# Mutations in an antibody Fv against an Exiguobacterium DUF4440 domain-containing protein

Target sequence: METINLKQLSDERAALQVKGDLDAMRGIMHDEFRYVDSSGRQFDKETFLDQFVDPASVQWITQETVTFDETVAGEIALVQLLLEERFILGTNAYEGRFWVLHVYVKQEDTWLWQGGQSTMIHEV

Starting Fv sequences: VH: EVQLVESGGGLVQPGGSLKLSCAASGFTSTIFALHWVRQASGKGLEWVGRIIYLEKDVATAYAASMRGRLTISRDDSKNTAFLQMNSLKSDDTAMYYCVINTSFNLKQWGQGTLVTVSS VL: DIVMTQSPLSLSVTPGEPASISCRSSQSLLLGNLFNQLEWYLQKPGQSPQPLIYLESNRFSGVPDRFSGSGSGTDFTLKIIRVEAEDAGTYYCMQALQDPPTFGQGTRLEIK

Structure prediction before any mutation:
């Protein structure tokens, strides 16, 4: 049996987001995807794609995984990341670090991104 | 804390030039946007331009009415932005503010520096 | 350029009473499907503008809970639930969707 590499899947997720590759990102997301952003706003699969992946909404410059920790419990995996993100949104540019908890689920021998939540690290 | 201090304002004759400075401190972001916004006495706010700090480069944009007369730049330390104004006219008289965003929930305006264009 | 239109241009409010200021944009401020690129500012006399609201409804750090923003697409509202004396000044909306960012003409709030 081939062991899934969740670090590799997480890195692919970040790369797809920076590319703005909607079709590829949709392919790794569960149909019942749910996300809460650092402002407390809620998203499903299509609203997350429209707001955070579509280059018309946000231009990601970089998304760097600083730390990666995983816990696998059967067909569910919790992935905690420290992400360093750089992006342009509207007329402004931003850089920030986020503690992020992502959930992956195994469905028919394929791991899919089920959702997560981001918490902004406030700069001193 | 983020702090912004504008300087370089003053009295200048029509047709003259002036260079404003915005000294920025109290943040560690390497990518951010710094905007210049002006306000004539008793009037509303008007954006004049911006500089986006990128890792190796900058990206600038200017209000259409100001294009060709303004240049926004930074010093080598990247802690100070400049607004070079040329061919000044009397209706450029205003308080000039610098404004910075480094995150969604943090925006900082400086105190402003007054530019007066008068004979 | 996106035109931002505020109403009323002035209002006078008794302390403790609510206030409501409207802002209309000449085109939708939605970026993607959910985030209206609309900000609100307060400028007190003799001071630089201070930020109140970003992304239509989120308070900037340090802004009291009595301020709230709402809206849809082209129509936006800033509400102050219980006006305090320190809230006096001129309120501006601004779109941050595209260059050039543009401001409403301002709404002066006076305390009776």
């Amino acid at each position: 049996m081939e062991t899934i590499n969740l670090k590799q899947l997480s890195d692919e997720r970040a790369a797809l987001q920076v590319k703005g590759d909607l079709d590829a990102m949709r392919g790794i997301m569960h149909d019942e995807f749910r996300y809460v952003d650092s402002s407390g706003r809620q998203f499903d699969k299509e609203t997350f794609l429209d707001q955070f992946v579509d280059p018309a909404s946000v231009q990601w410059i970089t998304q760097e995984t600083v730390t990666f920790d995983e816990t696998v419990a059967g067909e569910i995996a919790l992935v905690q990341l420290l992400l360093e993100e750089r992006f342009i949104l509207g007329t402004n540019a931003y850089e920030g670090r986020f503690w992020v908890l992502h959930v992956y689920v195994k469905q028919e021998d394929t791991w899919l991104w089920q959702g997560g939540q981001s918490t902004m690290i406030h700069e001193v | 804390e983020v702090q912004l201090v504008e300087s370089g304002g003053g009295l200048v004759q029509p047709g003259g030039s002036l260079k404003l400075s915005c000294a920025a401190s109290g943040f560690t972001s390497t990518i951010f946007a710094l905007h210049w916004v002006r306000q004539a006495s008793g009037k509303g706010l008007e954006w004049v331009g911006r500089i986006i700090y990128l890792e190796k480069d900058v990206a600038t944009a200017y209000a259409a009415s100001m294009r060709g007369r303004l240049t926004i730049s930074r010093d080598d330390s990247k802690n100070t932005a400049f607004l070079q104004m040329n061919s000044l006219k009397s209706d450029d008289t205003a308080m000039y503010y610098c404004v910075i965003n480094t995150s969604f929930n943090l925006k900082q305006w400086g105190q402003g520096t007054l530019v007066t264009v008068s004979s | 350029d996106i035109v931002m239109t505020q109403s009323p241009l002035s209002l006078s409010v008794t302390p403790g009473e609510p206030a409501s200021i409207s802002c209309r944009s000449s085109q939708s401020l939605l970026l993607g499907n959910l985030f209206n690129q609309l900000e609100w500012y307060l400028q007190k006399p003799g001071q630089s503008p201070q930020p109140l609201i970003y992304l239509e409804s989120n308070r900037f750090s340090g802004v009291p809970d009595r301020f709230s923003g709402s809206g849809s697409g082209t129509d936006f509202t800033l509400k102050i639930i219980r006006v305090e004396a320190e809230d006096a000044g001129t309120y501006y909306c601004m779109q941050a969707l595209q260059d050039p960012p543009t401001f409403g003409q301002g709404t002066r709030l006076e305390i009776k």

Binder residues are labelled HC (heavy chain) or LC (light chain) and numbered sequentially along each chain; unlabelled residues are the target's. The HC loops meet the strand Asn92–Glu95, along with Ile61, Arg86, Met120 and His122. The LC loops cover Arg41, Phe43, helical Asp50 and Gln51, and loop residues Ser57 and Thr91. All structures and outcomes are computed rather than measured, and real binding may differ.

Trial 1. HC A33Q/N105T replaces an alanine resting against Asn92 and an asparagine hydrogen-bonded to His122. With these mutations, engagement is predicted to be roughly preserved. HC Gln33 hydrogen-bonds to Asn92 and the Ala93 backbone, while HC Thr105 trades His122 for contact with Met120, so gains and losses may cancel.

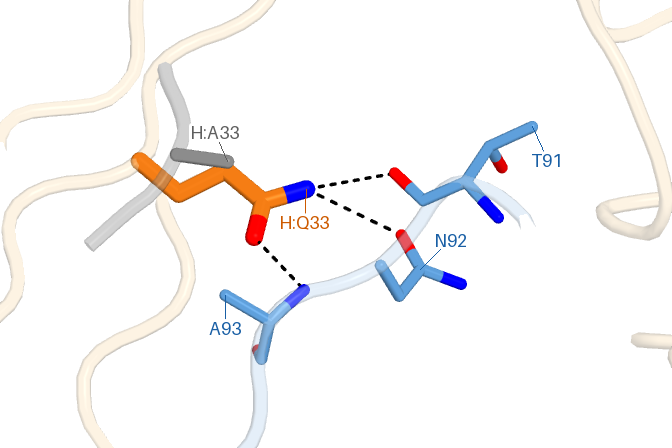
HC A33Q near Asn92 and Ala93, with the old binder overlaid on the new pose (old side chain gray, new orange, target blue). In every panel, a dashed line is a polar contact in that particular model; a bond that most other predictions lack is treated as absent in the text.

Trial 2. HC S103V and LC G32R alter a serine grazing Tyr94 and a glycine whose backbone bonds to Ser57. Afterwards, predicted affinity is lower. LC Arg32 forms a salt bridge with Asp50, but HC contacts with Arg86, Asn92 and Tyr94 are lost, perhaps outweighing it.

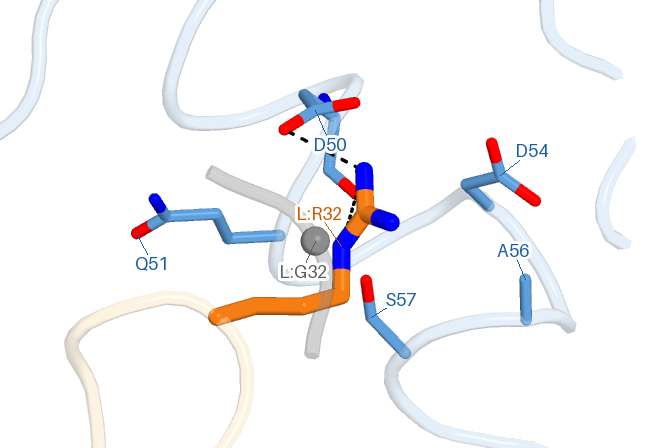
LC G32R beside Asp50, Gln51 and Ser57.

Trial 3. HC I31F/S103G changes an isoleucine lying against Ile61 and Arg86, and the serine near Tyr94. For this variant, modelled binding strength stays about level. HC Phe31 additionally reaches Phe87, Ala93 and Tyr94, but its loop loses backbone hydrogen bonds to Glu95, possibly offsetting the broader packing.

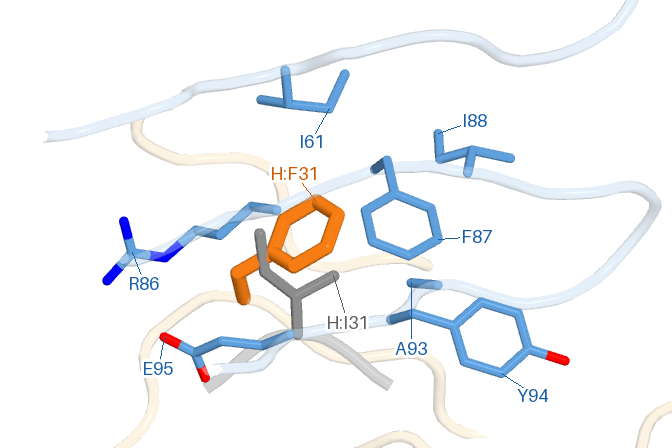
HC I31F among Ile61, Arg86, Phe87 and Tyr94.

Trial 4. HC F104Y accompanies LC F35M/E39R. HC Phe104 sits against Phe87, Leu89, Tyr94 and Met120; LC Phe35 meets Arg41, Gln51 and Phe52; LC Glu39 skims Asn92. The combination produces far weaker predicted binding. No reliable pose emerges, so contacts cannot explain the loss.

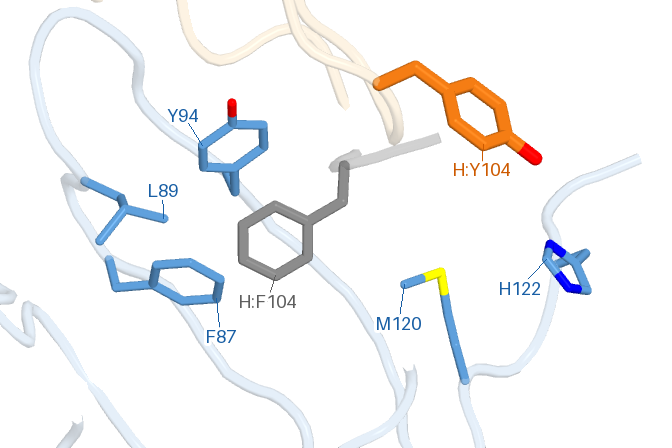
HC F104Y overlaid on the earlier pose, near Phe87, Leu89, Tyr94 and Met120.

Trial 5. HC A33V/I52S and LC L34M replace residues that respectively touch Asn92, graze Ala93 and lean on Phe43. If the binder takes these on, engagement is expected to be impaired. The pose is too uncertain to reveal why.

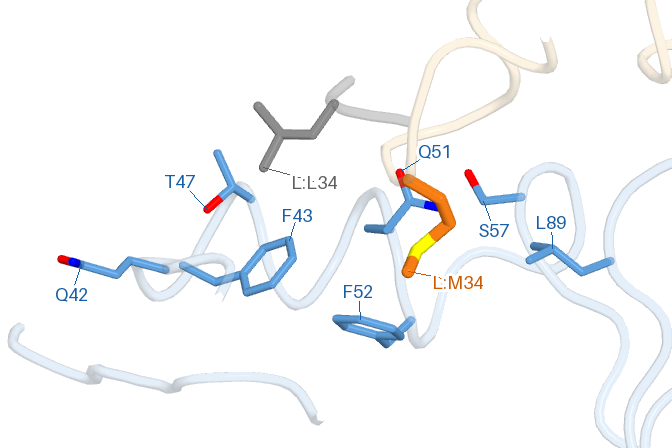
LC L34M overlaid on the earlier pose, near Phe43 and Gln51.

Trial 6. HC R50A and LC L34R/P101S change an arginine brushing Thr91, the leucine on Phe43 and a proline packed against Thr91. After these mutations, computed affinity is lower. LC Ser101 hydrogen-bonds to Thr91 and LC Arg34 retains Phe43, but LC Leu31 loses its backbone bond to Gln51. A new polar contact may not replace proline's packing and rigidity.

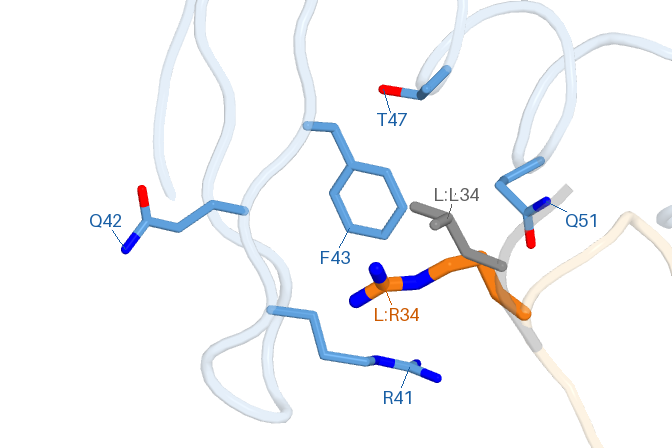
LC L34R beside Arg41, Phe43 and Gln51.

Trial 7. HC F32L/I52F alters two residues at the fringe of Ala93, while LC L34R replaces the leucine on Phe43. Predicted binding strength largely persists. The pose shifts: HC Leu32 lies along Ala93–Glu95, and HC Phe52 meets Ile88 and Ala93. LC Arg34 pairs with Asp37 but approaches Arg41, whose like charge may cancel the benefit.

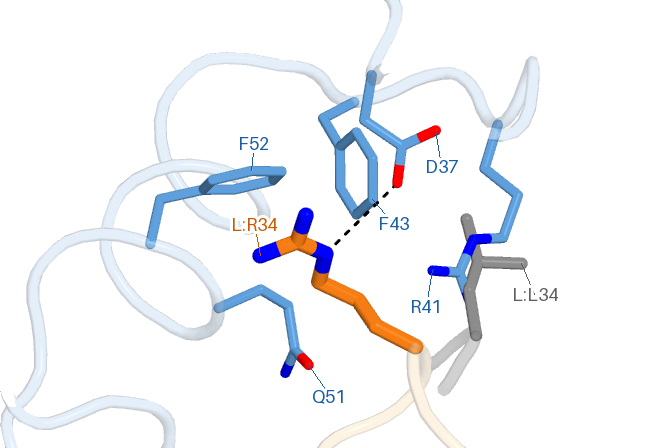
LC L34R near Asp37, Arg41 and Phe43, with the old binder overlaid on the new pose.

Trial 8. HC A33R/S103N and LC F35Y replace the alanine on Asn92, the serine near Tyr94 and the phenylalanine against Arg41, Gln51 and Phe52. They leave modelled binding essentially unaltered. HC Arg33 bonds to the Ala93 backbone and LC Tyr35 to Arg41, perhaps compensating for lost bonds to Gln51 and Glu95.

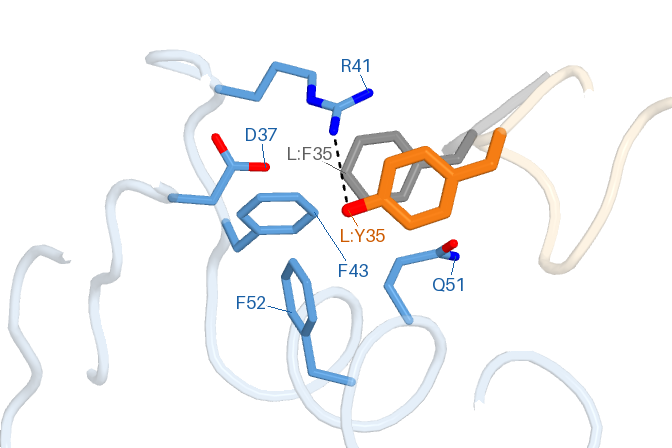
LC F35Y beside Arg41, Gln51 and Phe52.

Trial 9. HC N101T/N105I and LC S57G change an asparagine against Asn92 and Tyr94, another bonded to His122, and a serine bonded to Arg41. Engagement is expected to be roughly preserved. HC Thr101 and HC Ile105 maintain the packing, while both hydrogen bonds disappear, suggesting that these bonds contribute little here.

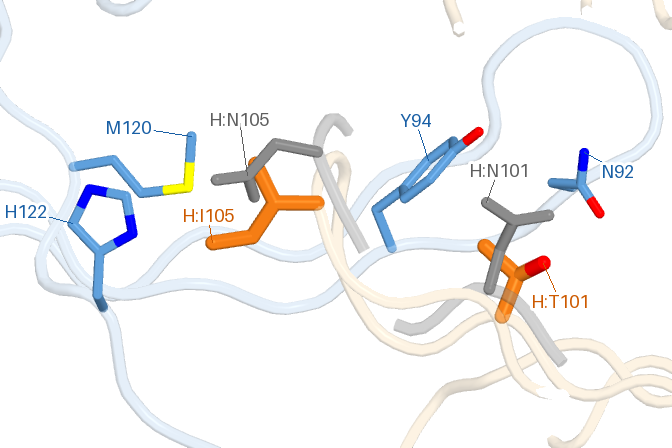
HC N101T/N105I with Asn92, Tyr94, Met120 and His122.

Trial 10. HC I31F/A33V enlarges the isoleucine on Ile61 and Arg86 and the alanine on Asn92. Afterwards, predicted affinity is about the same. Both new side chains reach Ala93, but HC Thr30 loses bonds to Arg86 and Glu95. Valine's apparent tolerance points toward HC I52S or LC L34M as the liability in trial 5.

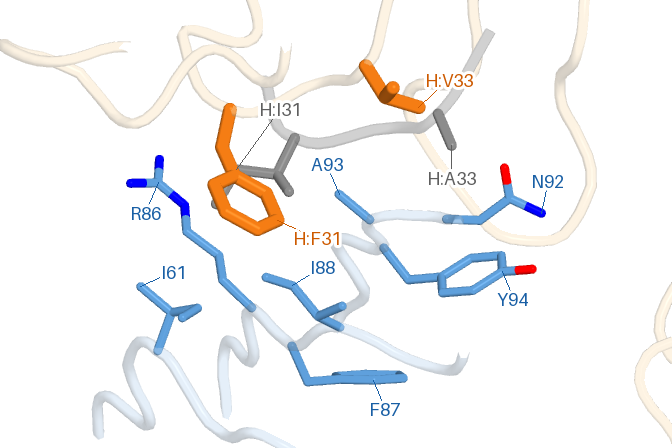
HC I31F/A33V near Ile61, Arg86, Asn92 and Ala93.

Trial 11. HC T28S/S29Y/R50Y replaces a threonine without lasting contact, a serine on Glu95 and the arginine near Thr91. For this variant, computed binding strength holds about steady. Of the three, only HC Tyr29 consistently touches the target, still at Glu95, suggesting that these positions are peripheral. The starting design remains the current lead.

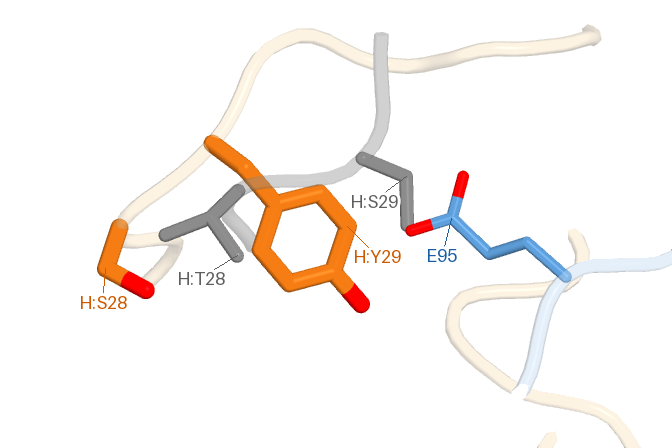
HC T28S/S29Y near Glu95, with the old binder overlaid on the new pose.

Trial 12. LC N33S/F35N changes an asparagine bonded to Asp50 and the phenylalanine against Arg41, Gln51 and Phe52. The pair produces tighter predicted binding, and the variant becomes the current lead. LC Ser33 keeps the Asp50 bond, touches Thr47 and adds backbone bonds to Asp50 and Gln51; LC Asn35 bonds to Arg41. Smaller polar side chains plausibly let the loop settle against this polar helix.

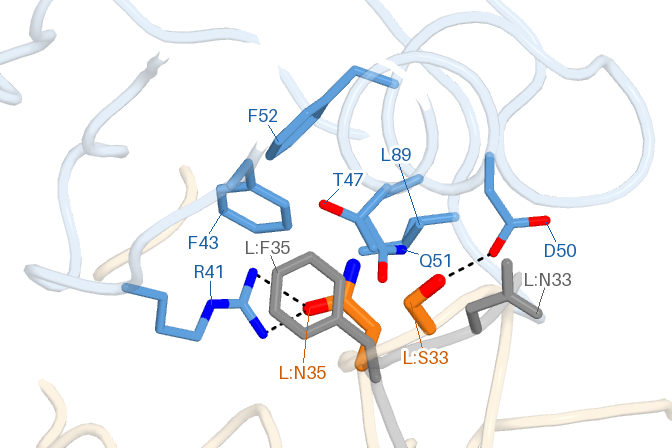
LC N33S/F35N with Arg41, Thr47, Asp50 and Gln51.

Trial 13. HC T102N and LC P101L replace a threonine skimming Glu95 and the proline on Thr91. With both, engagement is predicted to be impaired. HC Asn102 remains marginal and LC Leu101 still meets Thr91, but HC Asn101 loses a bond to Tyr94. Together with trial 6, this suggests a preference for the proline, although neither trial isolates it.

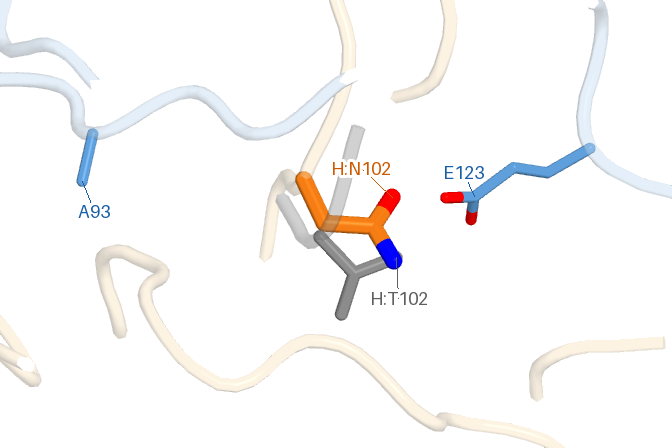
HC T102N near Ala93 and Glu123.

Trial 14. LC L31Y/A96H/Q98H alters a leucine against Ser57 and Leu89, an alanine whose backbone bonds to Thr91, and a glutamine grazing Thr91. Afterwards, modelled affinity is much lower. LC Tyr31 reaches Ala56 and bonds to the Ser57 backbone but gives up Gln51. LC His96 loses a bond to Thr91, and LC Ser33 its backbone bond to Asp50. The added bulk may displace these loops.

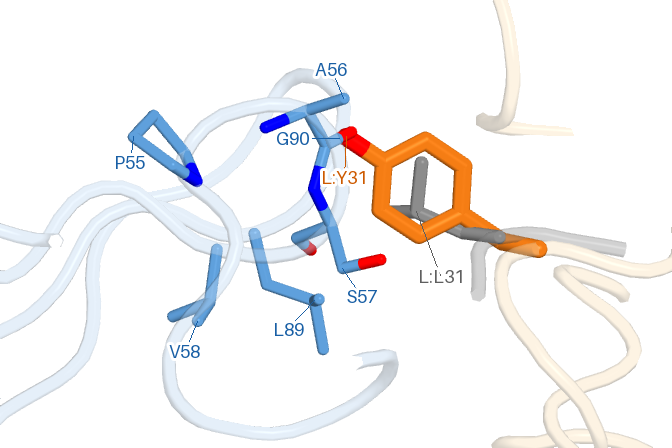
LC L31Y beside Ala56, Ser57 and Leu89.

Trial 15. HC I31K/N105D and LC A96S change the isoleucine on Ile61 and Arg86, the asparagine now against Met120 and His122, and the alanine bonded to Thr91. Predicted binding strength grows, making this variant the current lead. HC Asp105 and LC Ser96 retain their predecessors' contacts. HC Lys31 has no stable partner, while HC Phe32 now lies against Arg86, Ala93 and Tyr94. That repacking, or a carboxylate beside His122, may help, but the cause is unresolved.

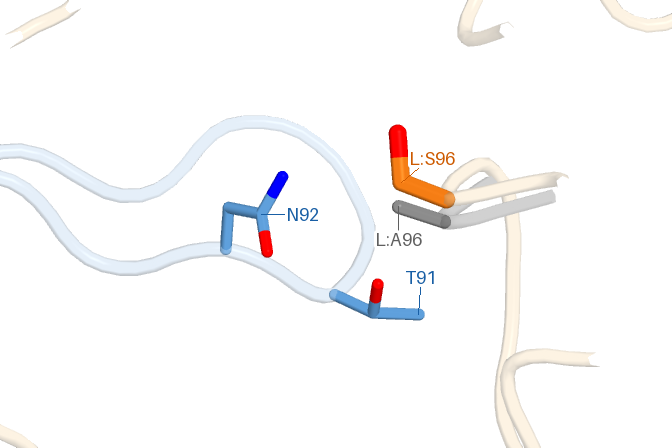
LC A96S beside Thr91 and Asn92.

Trial 16. HC F32L/F104P accompanies LC S57F. HC Phe32 contacts Arg86 and Ala93–Glu95; HC Phe104 contacts Phe87, Leu89, Tyr94 and Met120; LC Ser57 now lacks a steady partner. The result is tighter predicted binding, and all three mutations are kept. HC Leu32 preserves its contacts, whereas HC Pro104 retains only Tyr94 and Met120. LC Phe57 and LC Leu34 close around Arg41, and LC Asn58 bonds to Ser39. Aromatic rings suit arginine's flat cationic group, and proline may stiffen its loop, though neither effect is isolated.

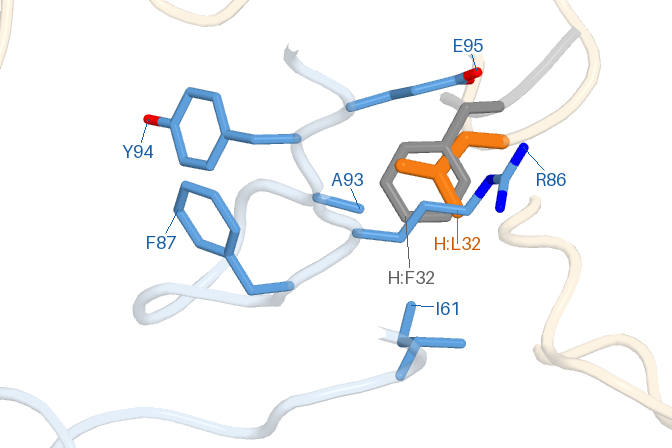
HC F32L with Arg86, Ala93, Tyr94 and Glu95.

The best design overall carries HC I31K/F32L/F104P/N105D and LC N33S/F35N/S57F/A96S. Its interface is confidently modelled, and it is predicted to bind far better than the start.

Final sequences: VH: EVQLVESGGGLVQPGGSLKLSCAASGFTSTKLALHWVRQASGKGLEWVGRIIYLEKDVATAYAASMRGRLTISRDDSKNTAFLQMNSLKSDDTAMYYCVINTSPDLKQWGQGTLVTVSS VL: DIVMTQSPLSLSVTPGEPASISCRSSQSLLLGSLNNQLEWYLQKPGQSPQPLIYLEFNRFSGVPDRFSGSGSGTDFTLKIIRVEAEDAGTYYCMQSLQDPPTFGQGTRLEIK

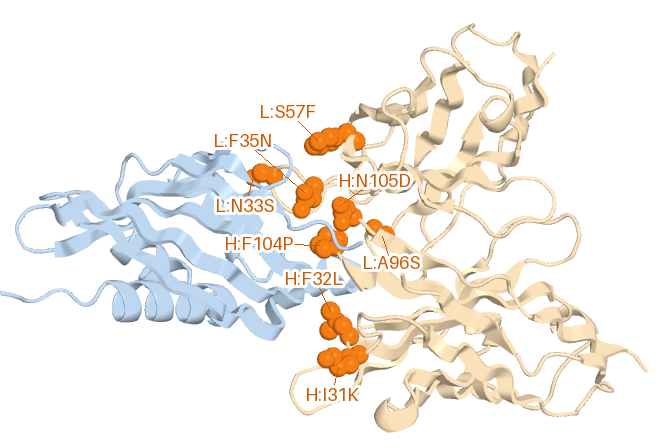
The final complex, with the target pale blue, the binder pale orange and mutated side chains as orange spheres.

Against this target, the predictions favor small polar residues at LC 33 and LC 35 for hydrogen bonding to Asp50, Gln51 and Arg41. Around them sit leucines at LC 31 and LC 34, covering Leu89 and Phe43, and an aromatic ring at LC 57 against Arg41. Thr91 appears best served by a small residue at LC 96, preserving backbone bonds, and proline at LC 101. On the HC side, the favored arrangement places hydrophobic HC 32 and HC 52 along the Ala93 strand, nonpolar HC 104 against Tyr94 and Met120, and aspartate at HC 105 beside His122, although that hydrogen bond appears dispensable.

The predictions disfavor combinations that add bulk at LC 31, LC 32 or LC 96 or replace LC Pro101, as well as HC F104Y with LC F35M/E39R and HC A33V/I52S with LC L34M. An added salt bridge or larger ring brings little predicted benefit when existing contacts are lost in exchange. Because every trial combines mutations, these preferences at individual positions remain inferences.